# Reading a designed interface on a Knr4/Smi1-like domain

The target is a Knr4/Smi1-like domain-containing protein from the bacterial genus Actinoplanes, and the sequence used may be one domain of it. The binder is a minibinder of 92 residues with four helices.

Target sequence: MNGDWAARLKNATSRATFPYEVDEQQVGPPAPDLDRTMPWMPDDLITLFREVGPISLPDIGNGYFLYPPTPVDRPDRLDDAEIVVFGSNGGGDQYVRTLADGRVLRLQGLAYIDGVFVSNDVGAERVGDDLAYFLDRLVVAVEAFADHGHVTDL

Starting design: MSKEKKKALEAAKEIKKKFRSDVSVEERLELIEEFLEVMEKYGLVEEYKEEYEEIKEIYEEGKNSPDPEKYIREKALEVANIINDFMWKVAA

Predicted structure:
Amino acid sequence: MNGDWAARLKNATSRATFPYEVDEQQVGPPAPDLDRTMPWMPDDLITLFREVGPISLPDIGNGYFLYPPTPVDRPDRLDDAEIVVFGSNGGGDQYVRTLADGRVLRLQGLAYIDGVFVSNDVGAERVGDDLAYFLDRLVVAVEAFADHGHVTDL
Amino acid sequence: MSKEKKKALEAAKEIKKKFRSDVSVEERLELIEEFLEVMEKYGLVEEYKEEYEEIKEIYEEGKNSPDPEKYIREKALEVANIINDFMWKVAA
């Protein structure tokens, strides 16, 4: 993760302007005392929320939201792969991180039954090789919107 | 901005907020229909015809889909973005 990533995100968020009244766009606050919500919660996700905090950008780009995962008794699954849901976009697609190899996927149009997203070879798009790559894409998306009005599909 | 555009903008803001929530496909179809009705009610269909027709096509295809839940879930971000484009154009 770029060492100044959070500063770039906050700066770009503050620069965004709108021709109408919008909801609060929020990066943070950090939660340095955040406990691991589940024993399988990946270190990179807890570090994100401890050091940066939740992200809520309802009016920037297509809408981007990152939250600490809620506690569950066992990991969610995408078919047979264990995952953690940690965010969503303005259409309600979900961002998930795979437990085995740390990829970030966007889930679109998937049935969710008893803790399992059913892919059937569709509706799961890789949006980052890891969390850091995904977060760099998010910063670039927010900067593109703030500077040029471009809406990035993420 | 005209009174009609101001009212349409306020209605679209509320529809957008509800549309991004974890709501049923039935509720999303109702919100899509409501957006079309807002544009009709305030006389904005011809001026923003592209947005109107794109949303109407999604609404009709979603209703007639063999799997409306899947179709509308796959199209939800596109709908939200079209409503957003409408809001920007109306307010500009």

The structures here, and every gain, loss or lack of change reported, are computational estimates, not measurements.

The site on the target is built mostly from loops. At one end lies an aromatic patch: Phe18, Pro19 and Tyr20, joined by Phe145. Next to it are two acidic residues, Asp23 and Asp59. Further along come Asn62, Phe65 and a glycine-rich stretch from Gly90 to Gly92, and then the loop holding Gln108 and Gly109. The binder meets this surface with helix 1, helix 4 and one residue of helix 2.

Each round applies one or more substitutions to the baseline, the best design so far. A variant that improves on the baseline replaces it; otherwise the baseline carries on unchanged.

## Helix 2 at the glycine stretch

Round 1 makes a single substitution, R28N, and the modelled interaction gets much weaker. Arg28 sits on helix 2 of the binder, where its side chain hydrogen-bonds to the backbone of the target's Gly91. With Asn28 the model no longer settles on a reliable binding arrangement, so there are no new contacts to interpret. Asparagine is shorter and uncharged, and probably cannot replace the long arginine here. The starting design remains the baseline.

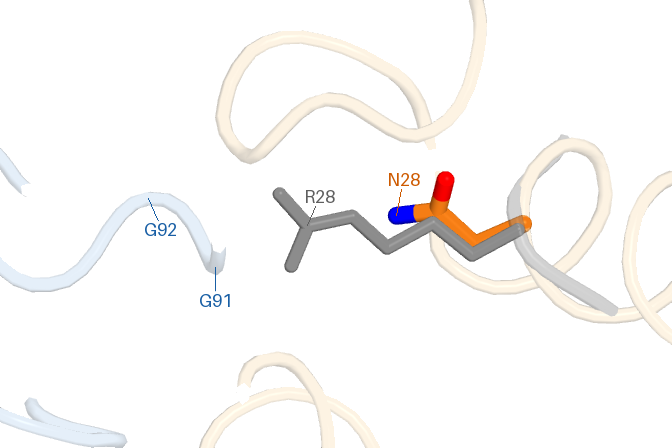
R28N on binder helix 2, laid onto the baseline's pose, near target Gly91 and Gly92, with the old side chain in gray, the new one in orange and target residues in blue. In every panel, a dashed line is a polar contact in that particular model; some don't hold up in repeat predictions, and the text doesn't count them.

## The face of helix 4

Round 2 combines E74S, L77N and A91G, all on helix 4, and is predicted to be deleterious. In the baseline, the backbone of Glu74 hydrogen-bonds to the target's Gln108, Leu77 packs against Asn62, Asn89 and Gly91, and Ala91 packs against Pro19 and Tyr20. Ser74 and Gly91 of the binder keep only slight contact with Gln108 and Pro19 respectively. Asn77, by contrast, gains hydrogen bonds to the target's Asn62, Asp153 and the backbone of Gly91. Elsewhere, Leu9 loses its packing on Tyr20. The new polar contacts evidently do not compensate, perhaps because nonpolar surface has been given up. The three changes cannot be separated, and the baseline stands.

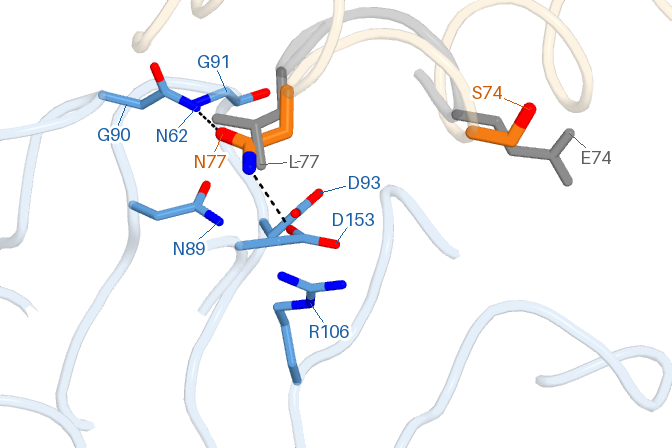
L77N and E74S on binder helix 4, near target Asn62, Asn89, Gly91 and Asp153.

## Arginine 20 beside phenylalanine 65

With R20M alone, round 3 is predicted to be strongly deleterious. Arg20, on helix 1, forms a salt bridge with the target's Asp23 and also packs against Phe65 and Gly90. The variant has no dependable modelled pose. Methionine can offer nonpolar contact but carries no charge to pair with Asp23, which may be why it fails. The baseline is still the starting design.

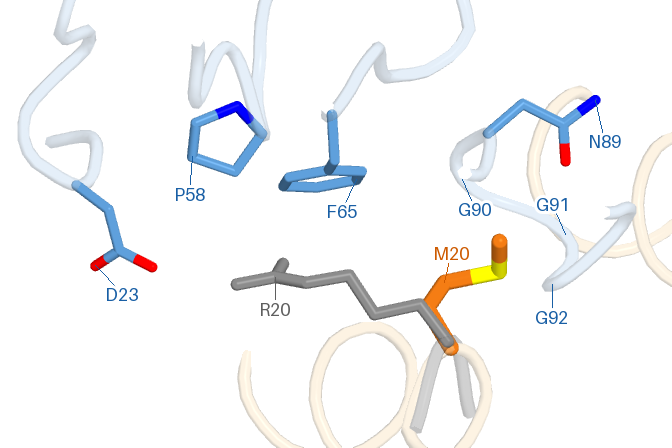
R20M on binder helix 1, laid onto the baseline's pose, near target Asp23, Phe65 and Gly90.

## Position 73 and its neighbours

In round 4 the only substitution is R73A, and the modelled interaction gets stronger. Arg73, on helix 4, packs against the target's Gly109. Ala73 makes only light contact with Asp93, Gln108 and Gly109, so the improvement is not explained by added contacts. A small, neutral side chain may simply suit this spot better than a long, charged one. R73A joins the baseline.

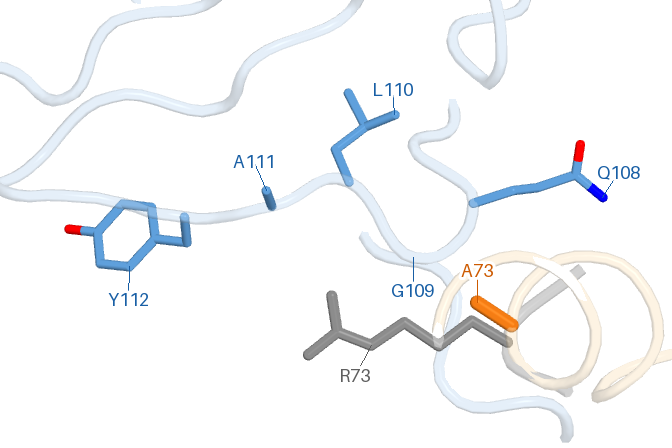
R73A on binder helix 4, near target Gln108 and Gly109.

Round 5 brings together R20K, A73V and L77Q, and the prediction is a large loss. In the new baseline, Arg20 packs against the target's Phe65 and Gly90, Ala73 lies lightly near Gly109, and Leu77 packs against Asn62 and Gly91. None of the replacements has a trustworthy placement in the model. Gln77 puts a polar group where leucine offered a nonpolar one, a possible contributor, but no single change can be blamed. The baseline keeps Arg20, Ala73 and Leu77.

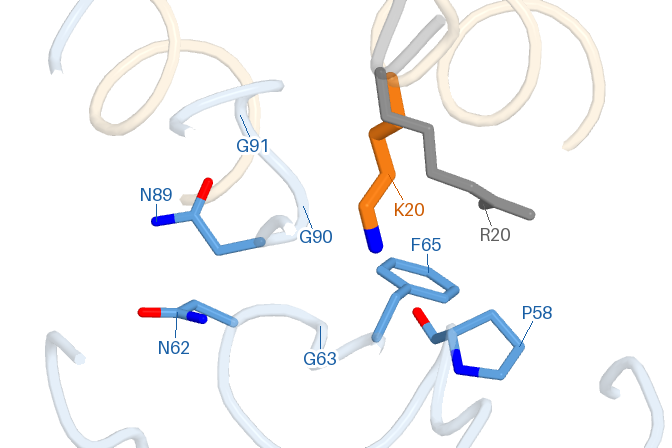
R20K on binder helix 1, laid onto the baseline's pose, near target Phe65, Asn89 and Gly90.

Round 6 changes D22H, E74L and A80V together, and is predicted to be beneficial. Residue 22 lies in a binder loop and has no lasting contact with the target before or after. On helix 4, Glu74 only grazes Gln108, whereas Leu74 packs against both Gln108 and Val122. Val80 packs against Gly90, which Ala80 had touched only lightly. In exchange, Lys16 loses a hydrogen bond to the backbone of Pro58, and Leu77 its packing on Gly91. Nonpolar leucine is a natural partner for Val122, which may help, though the gain belongs to the set. All three substitutions enter the baseline.

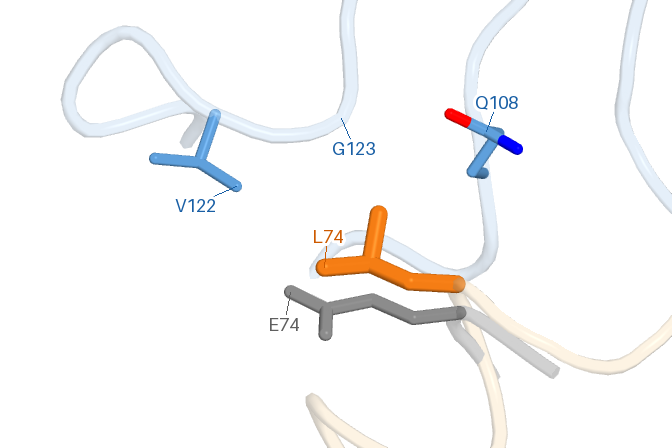
E74L on binder helix 4, near target Gln108 and Val122.

## The aromatic patch and the acidic rim

Round 7 pairs K13H on helix 1 with A73S and W88S on helix 4; the modelled interaction gets much weaker. Trp88 is the baseline's broadest contact, packing against the target's Phe18, Pro19, Tyr20 and Phe145 and hydrogen-bonding to Tyr20. Ser88 retains only slight contact with Pro19 and Tyr20. Lys13 gives up its hydrogen bond to the backbone of Glu21, while His13 packs against the target's Val22 and hydrogen-bonds to Asp23. Ser73 no longer packs firmly on Gly109. Arg20 gains a salt bridge with Asp23 as Lys17 loses its own. The likeliest burden is the exchange of a large aromatic side chain for a small polar one, though the round does not isolate it. The baseline is unchanged.

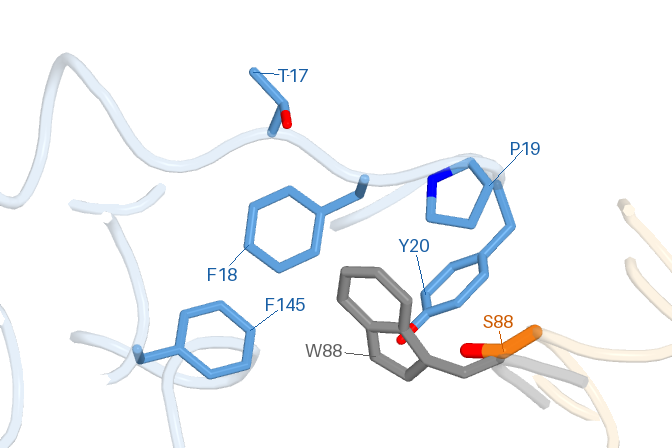
W88S on binder helix 4, near target Phe18, Pro19, Tyr20 and Phe145.

Round 8 introduces K16G, R20I and R28L, which together are predicted to be strongly deleterious. Lys16 forms a salt bridge with the target's Asp59, Arg20 packs against Phe65 and Gly90, and Arg28 hydrogen-bonds to the backbone of Gly91. No convincing pose emerges for the variant. Three positive charges disappear at once from a binder facing acidic residues, which plausibly hurts, but the share of each is unknown. All three original residues stay in the baseline.

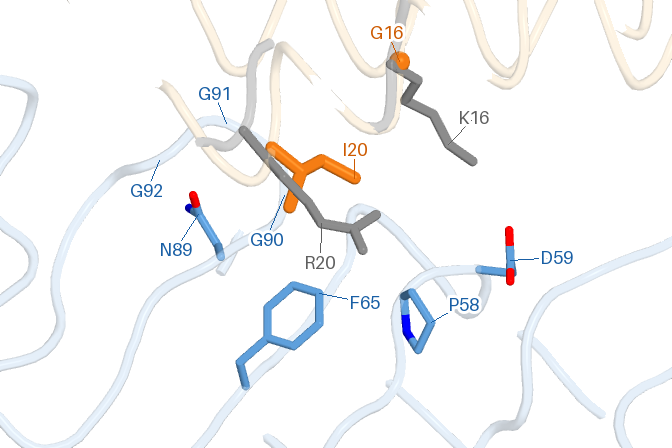
K16G and R20I on binder helix 1, laid onto the baseline's pose, near target Asp59, Phe65 and Gly90.

For K17L, R28M and L77I, the substitutions of round 9, the computed result is again a large loss. Lys17 holds a salt bridge with the target's Asp23, Arg28 its hydrogen bond to the backbone of Gly91, and Leu77 its packing on Asn62 and Asn89. The model gives no reliable arrangement for the replacements. Leu17 has no charge with which to answer Asp23, a reasonable partial explanation in a round that leaves the three effects tangled. The baseline does not move.

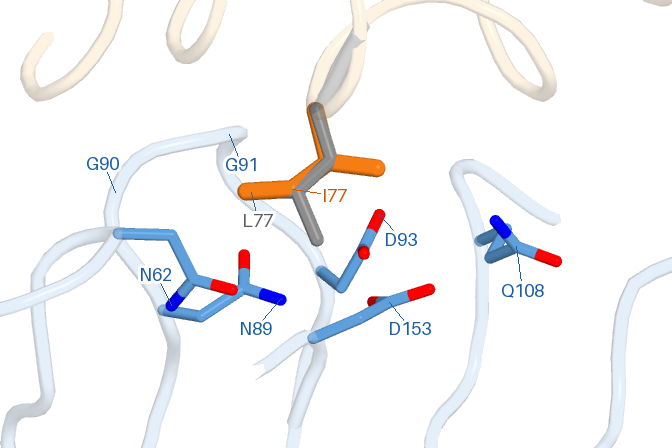
L77I on binder helix 4, laid onto the baseline's pose, near target Asn62 and Asn89.

## The end of helix 4

Round 10 contains A73G, M87F and A91K, all on helix 4, and the modelled interaction gets much weaker. Ala73 packs against the target's Gly109, Met87 against Tyr20, and Ala91 against Pro19 and Tyr20. These contacts cannot be followed into the variant, whose pose is unreliable. Lys91 would place a long, charged side chain where a small nonpolar one sits against Pro19 and Tyr20, a possible source of trouble, but the other two changes may matter as well. The baseline is retained.

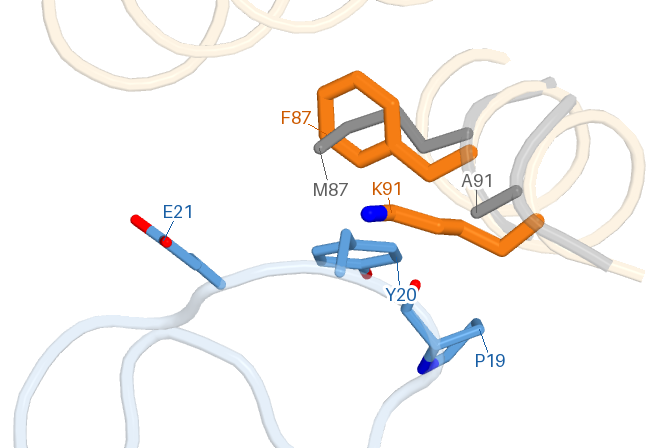
M87F and A91K on binder helix 4, laid onto the baseline's pose, near target Pro19 and Tyr20.

Round 11 joins R28G on helix 2 to W88F and A91M on helix 4, and is predicted to be highly deleterious. At stake are Arg28's hydrogen bond to the backbone of Gly91, Trp88's hold on the aromatic patch, and Ala91's packing on Pro19 and Tyr20. Once more the model offers no dependable pose. Gly28 has no side chain to reach the target at all, which may account for part of the loss; the combination hides the rest. The baseline persists.

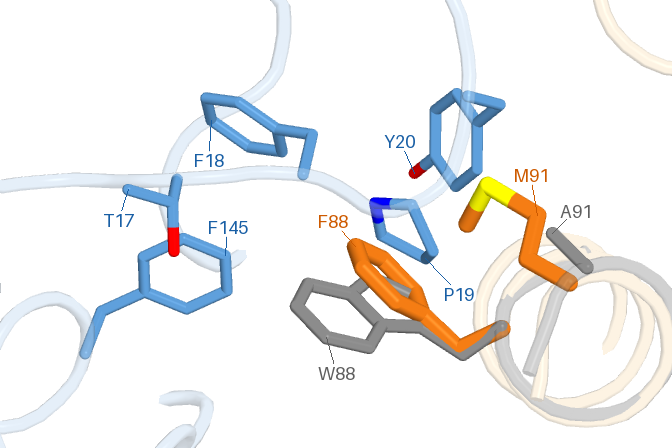
W88F and A91M on binder helix 4, laid onto the baseline's pose, near target Phe18, Pro19, Tyr20 and Phe145.

Round 12 makes K41E, M87L and W88F, and is predicted to be neutral. Residue 41, on helix 2, has no lasting contact with the target in either form. Leu87 packs against Tyr20 as Met87 did. Phe88 still packs against Phe18, Pro19, Tyr20 and Phe145, losing only tryptophan's hydrogen bond to Tyr20. Preserved nonpolar and aromatic contact probably explains the level result. With no improvement, the baseline keeps Lys41, Met87 and Trp88.

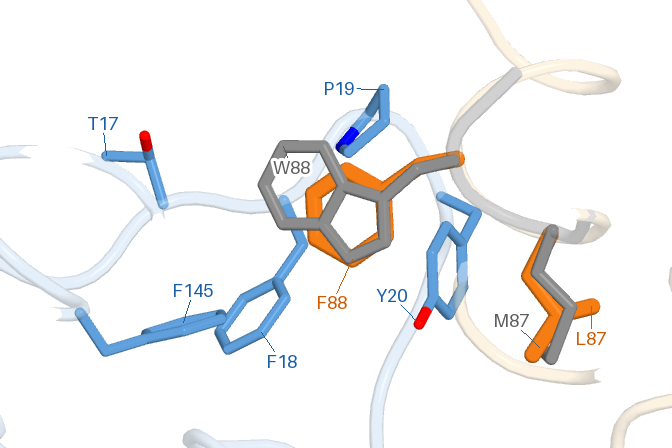
M87L and W88F on binder helix 4, near target Phe18, Pro19, Tyr20 and Phe145.

## From glycine 109 to asparagine 62

Round 13 consists of A73R alone, and the modelled interaction gets weaker. Ala73 packs against the target's Gly109. Arg73 does the same and adds a hydrogen bond to the backbone of Gln108, while Lys13 gains a salt bridge with Asp23. The contacts alone therefore do not explain the loss. As in round 4, a long, charged side chain may be a poor match for this spot. Ala73 stays in the baseline.

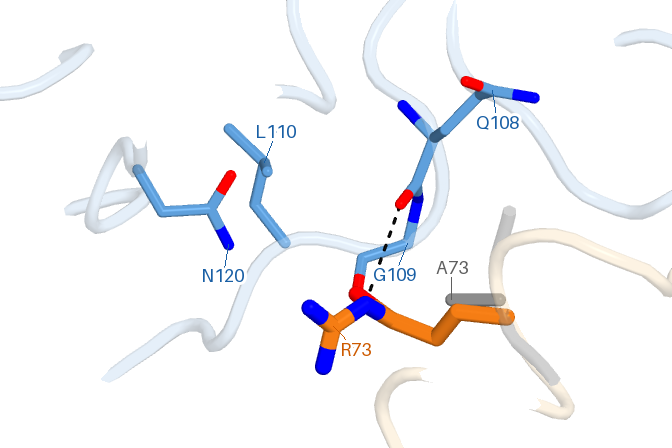
A73R on binder helix 4, near target Gln108 and Gly109.

Round 14 applies Y42E, N81D and A92S, a set predicted to be beneficial. Residue 42, on helix 2, has no lasting contact with the target, and residue 92, in the binder's terminal loop, touches Pro19 only lightly before and after. The visible change is on helix 4: Asn81 merely brushes Asn62 and Val151, but Asp81 hydrogen-bonds to Asn62 and packs against it. Val80 and Asn84 also gain contacts with Asn62. A charged side chain meeting a polar one may contribute, although the credit cannot be assigned to N81D alone. The baseline takes up all three.

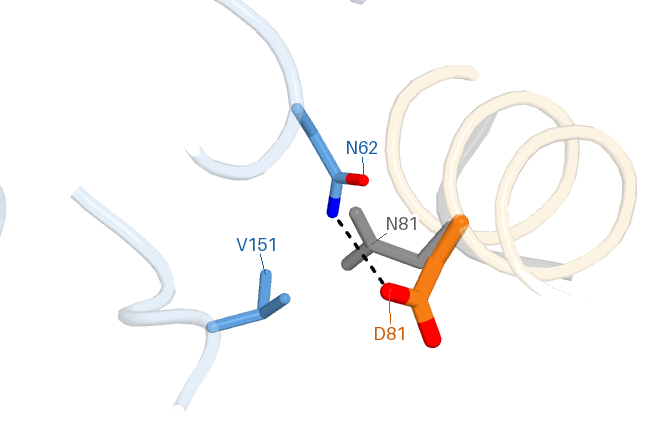
N81D on binder helix 4, near target Asn62 and Val151.

Round 15 combines K17R, N84E and A91P, and the prediction is a large loss. Lys17 forms a salt bridge with the target's Asp23, Asn84 hydrogen-bonds to Asn62 and the backbone of Gly61, and Ala91 packs against Pro19 and Tyr20. The variant yields no trustworthy pose. Glu84 replaces a neutral amide with a larger, negatively charged group, which may disturb the polar contacts, but the other changes are equally open to suspicion. The baseline remains as it was.

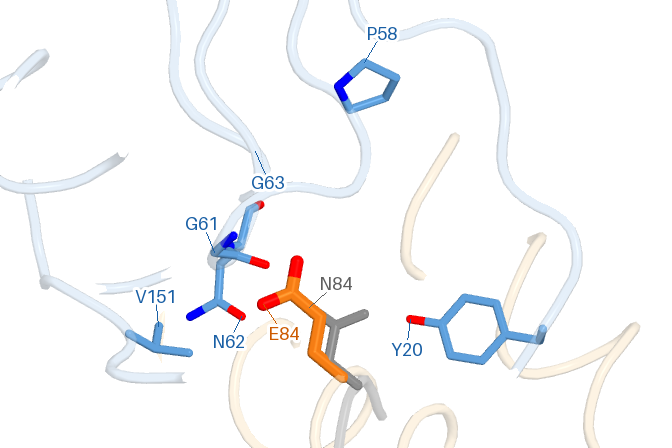
N84E on binder helix 4, laid onto the baseline's pose, near target Gly61 and Asn62.

## Helix 1 and helix 4 together

Round 16 carries R20Y, K70T and L74K, and is predicted to be deleterious. Tyr20 of the binder packs against the target's Pro58, Phe65 and Gly90, one residue more than Arg20 reached. Thr70 loses Lys70's faint contact with Leu110 and Val122, while Lys74 packs against Gln108 and Val122. Leu77 gains packing on Gly91. Against this, Asp81 loses both its contacts with Asn62, and Asn84 its hydrogen bond there. That lost polar network may outweigh the added packing, though which substitution disturbs it is unclear. The baseline from round 14 stands.

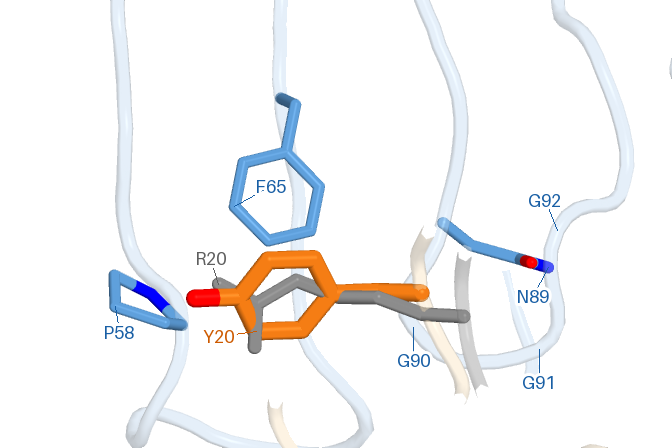
R20Y on binder helix 1, near target Pro58, Phe65 and Gly90.

## The resulting design

The best design overall is the one from round 14. It differs from the start by D22H, Y42E, R73A, E74L, A80V, N81D and A92S, and its modelled interaction is far stronger than the starting design's.

Final design: MSKEKKKALEAAKEIKKKFRSHVSVEERLELIEEFLEVMEKEGLVEEYKEEYEEIKEIYEEGKNSPDPEKYIALKALEVVDIINDFMWKVAS

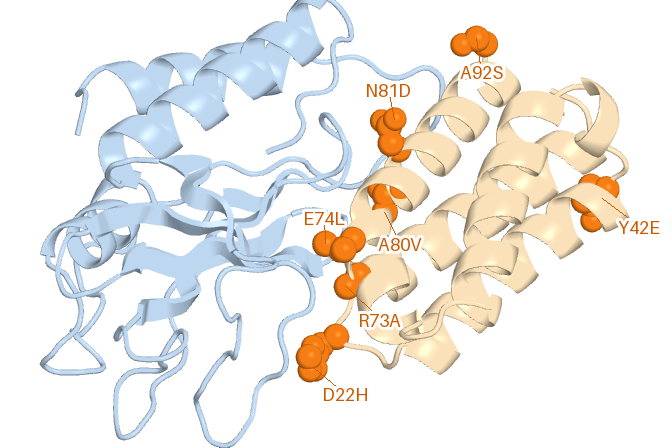
The whole final complex, with the target in pale blue, the binder in pale orange and the side chains that differ from the start as orange spheres.

## What this target wants from a binder

The predictions favor a large aromatic side chain at position 88, against Phe18, Pro19, Tyr20 and Phe145. Tryptophan is the retained choice; phenylalanine is tolerated in one combination but not in another. Nearby, position 87 suits methionine or leucine against Tyr20, and position 91 is best left as alanine, since glycine, lysine, methionine and proline all appear only in losing sets.

Facing Asp59 and Asp23, lysines at 16 and 17 are favored, though their replacements were never tested alone. Arginine is the safest choice at 20 and 28: R20M and R28N each fail on their own, and every other replacement there belongs to a losing set.

On helix 4, position 73 favors alanine over arginine, the clearest lesson because single substitutions support it in both directions. Leucine at 77 is worth keeping. Leucine at 74, valine at 80 and aspartate at 81 all arrived in winning groups, so their individual value is likely but unproven. Asparagine at 84 fits the polar surface around Asn62.

What to avoid is a long, charged residue beside Gly109, a small polar one in the aromatic patch, and the assumption that more contacts mean a better design: rounds 2 and 13 both add hydrogen bonds and are still predicted to be worse.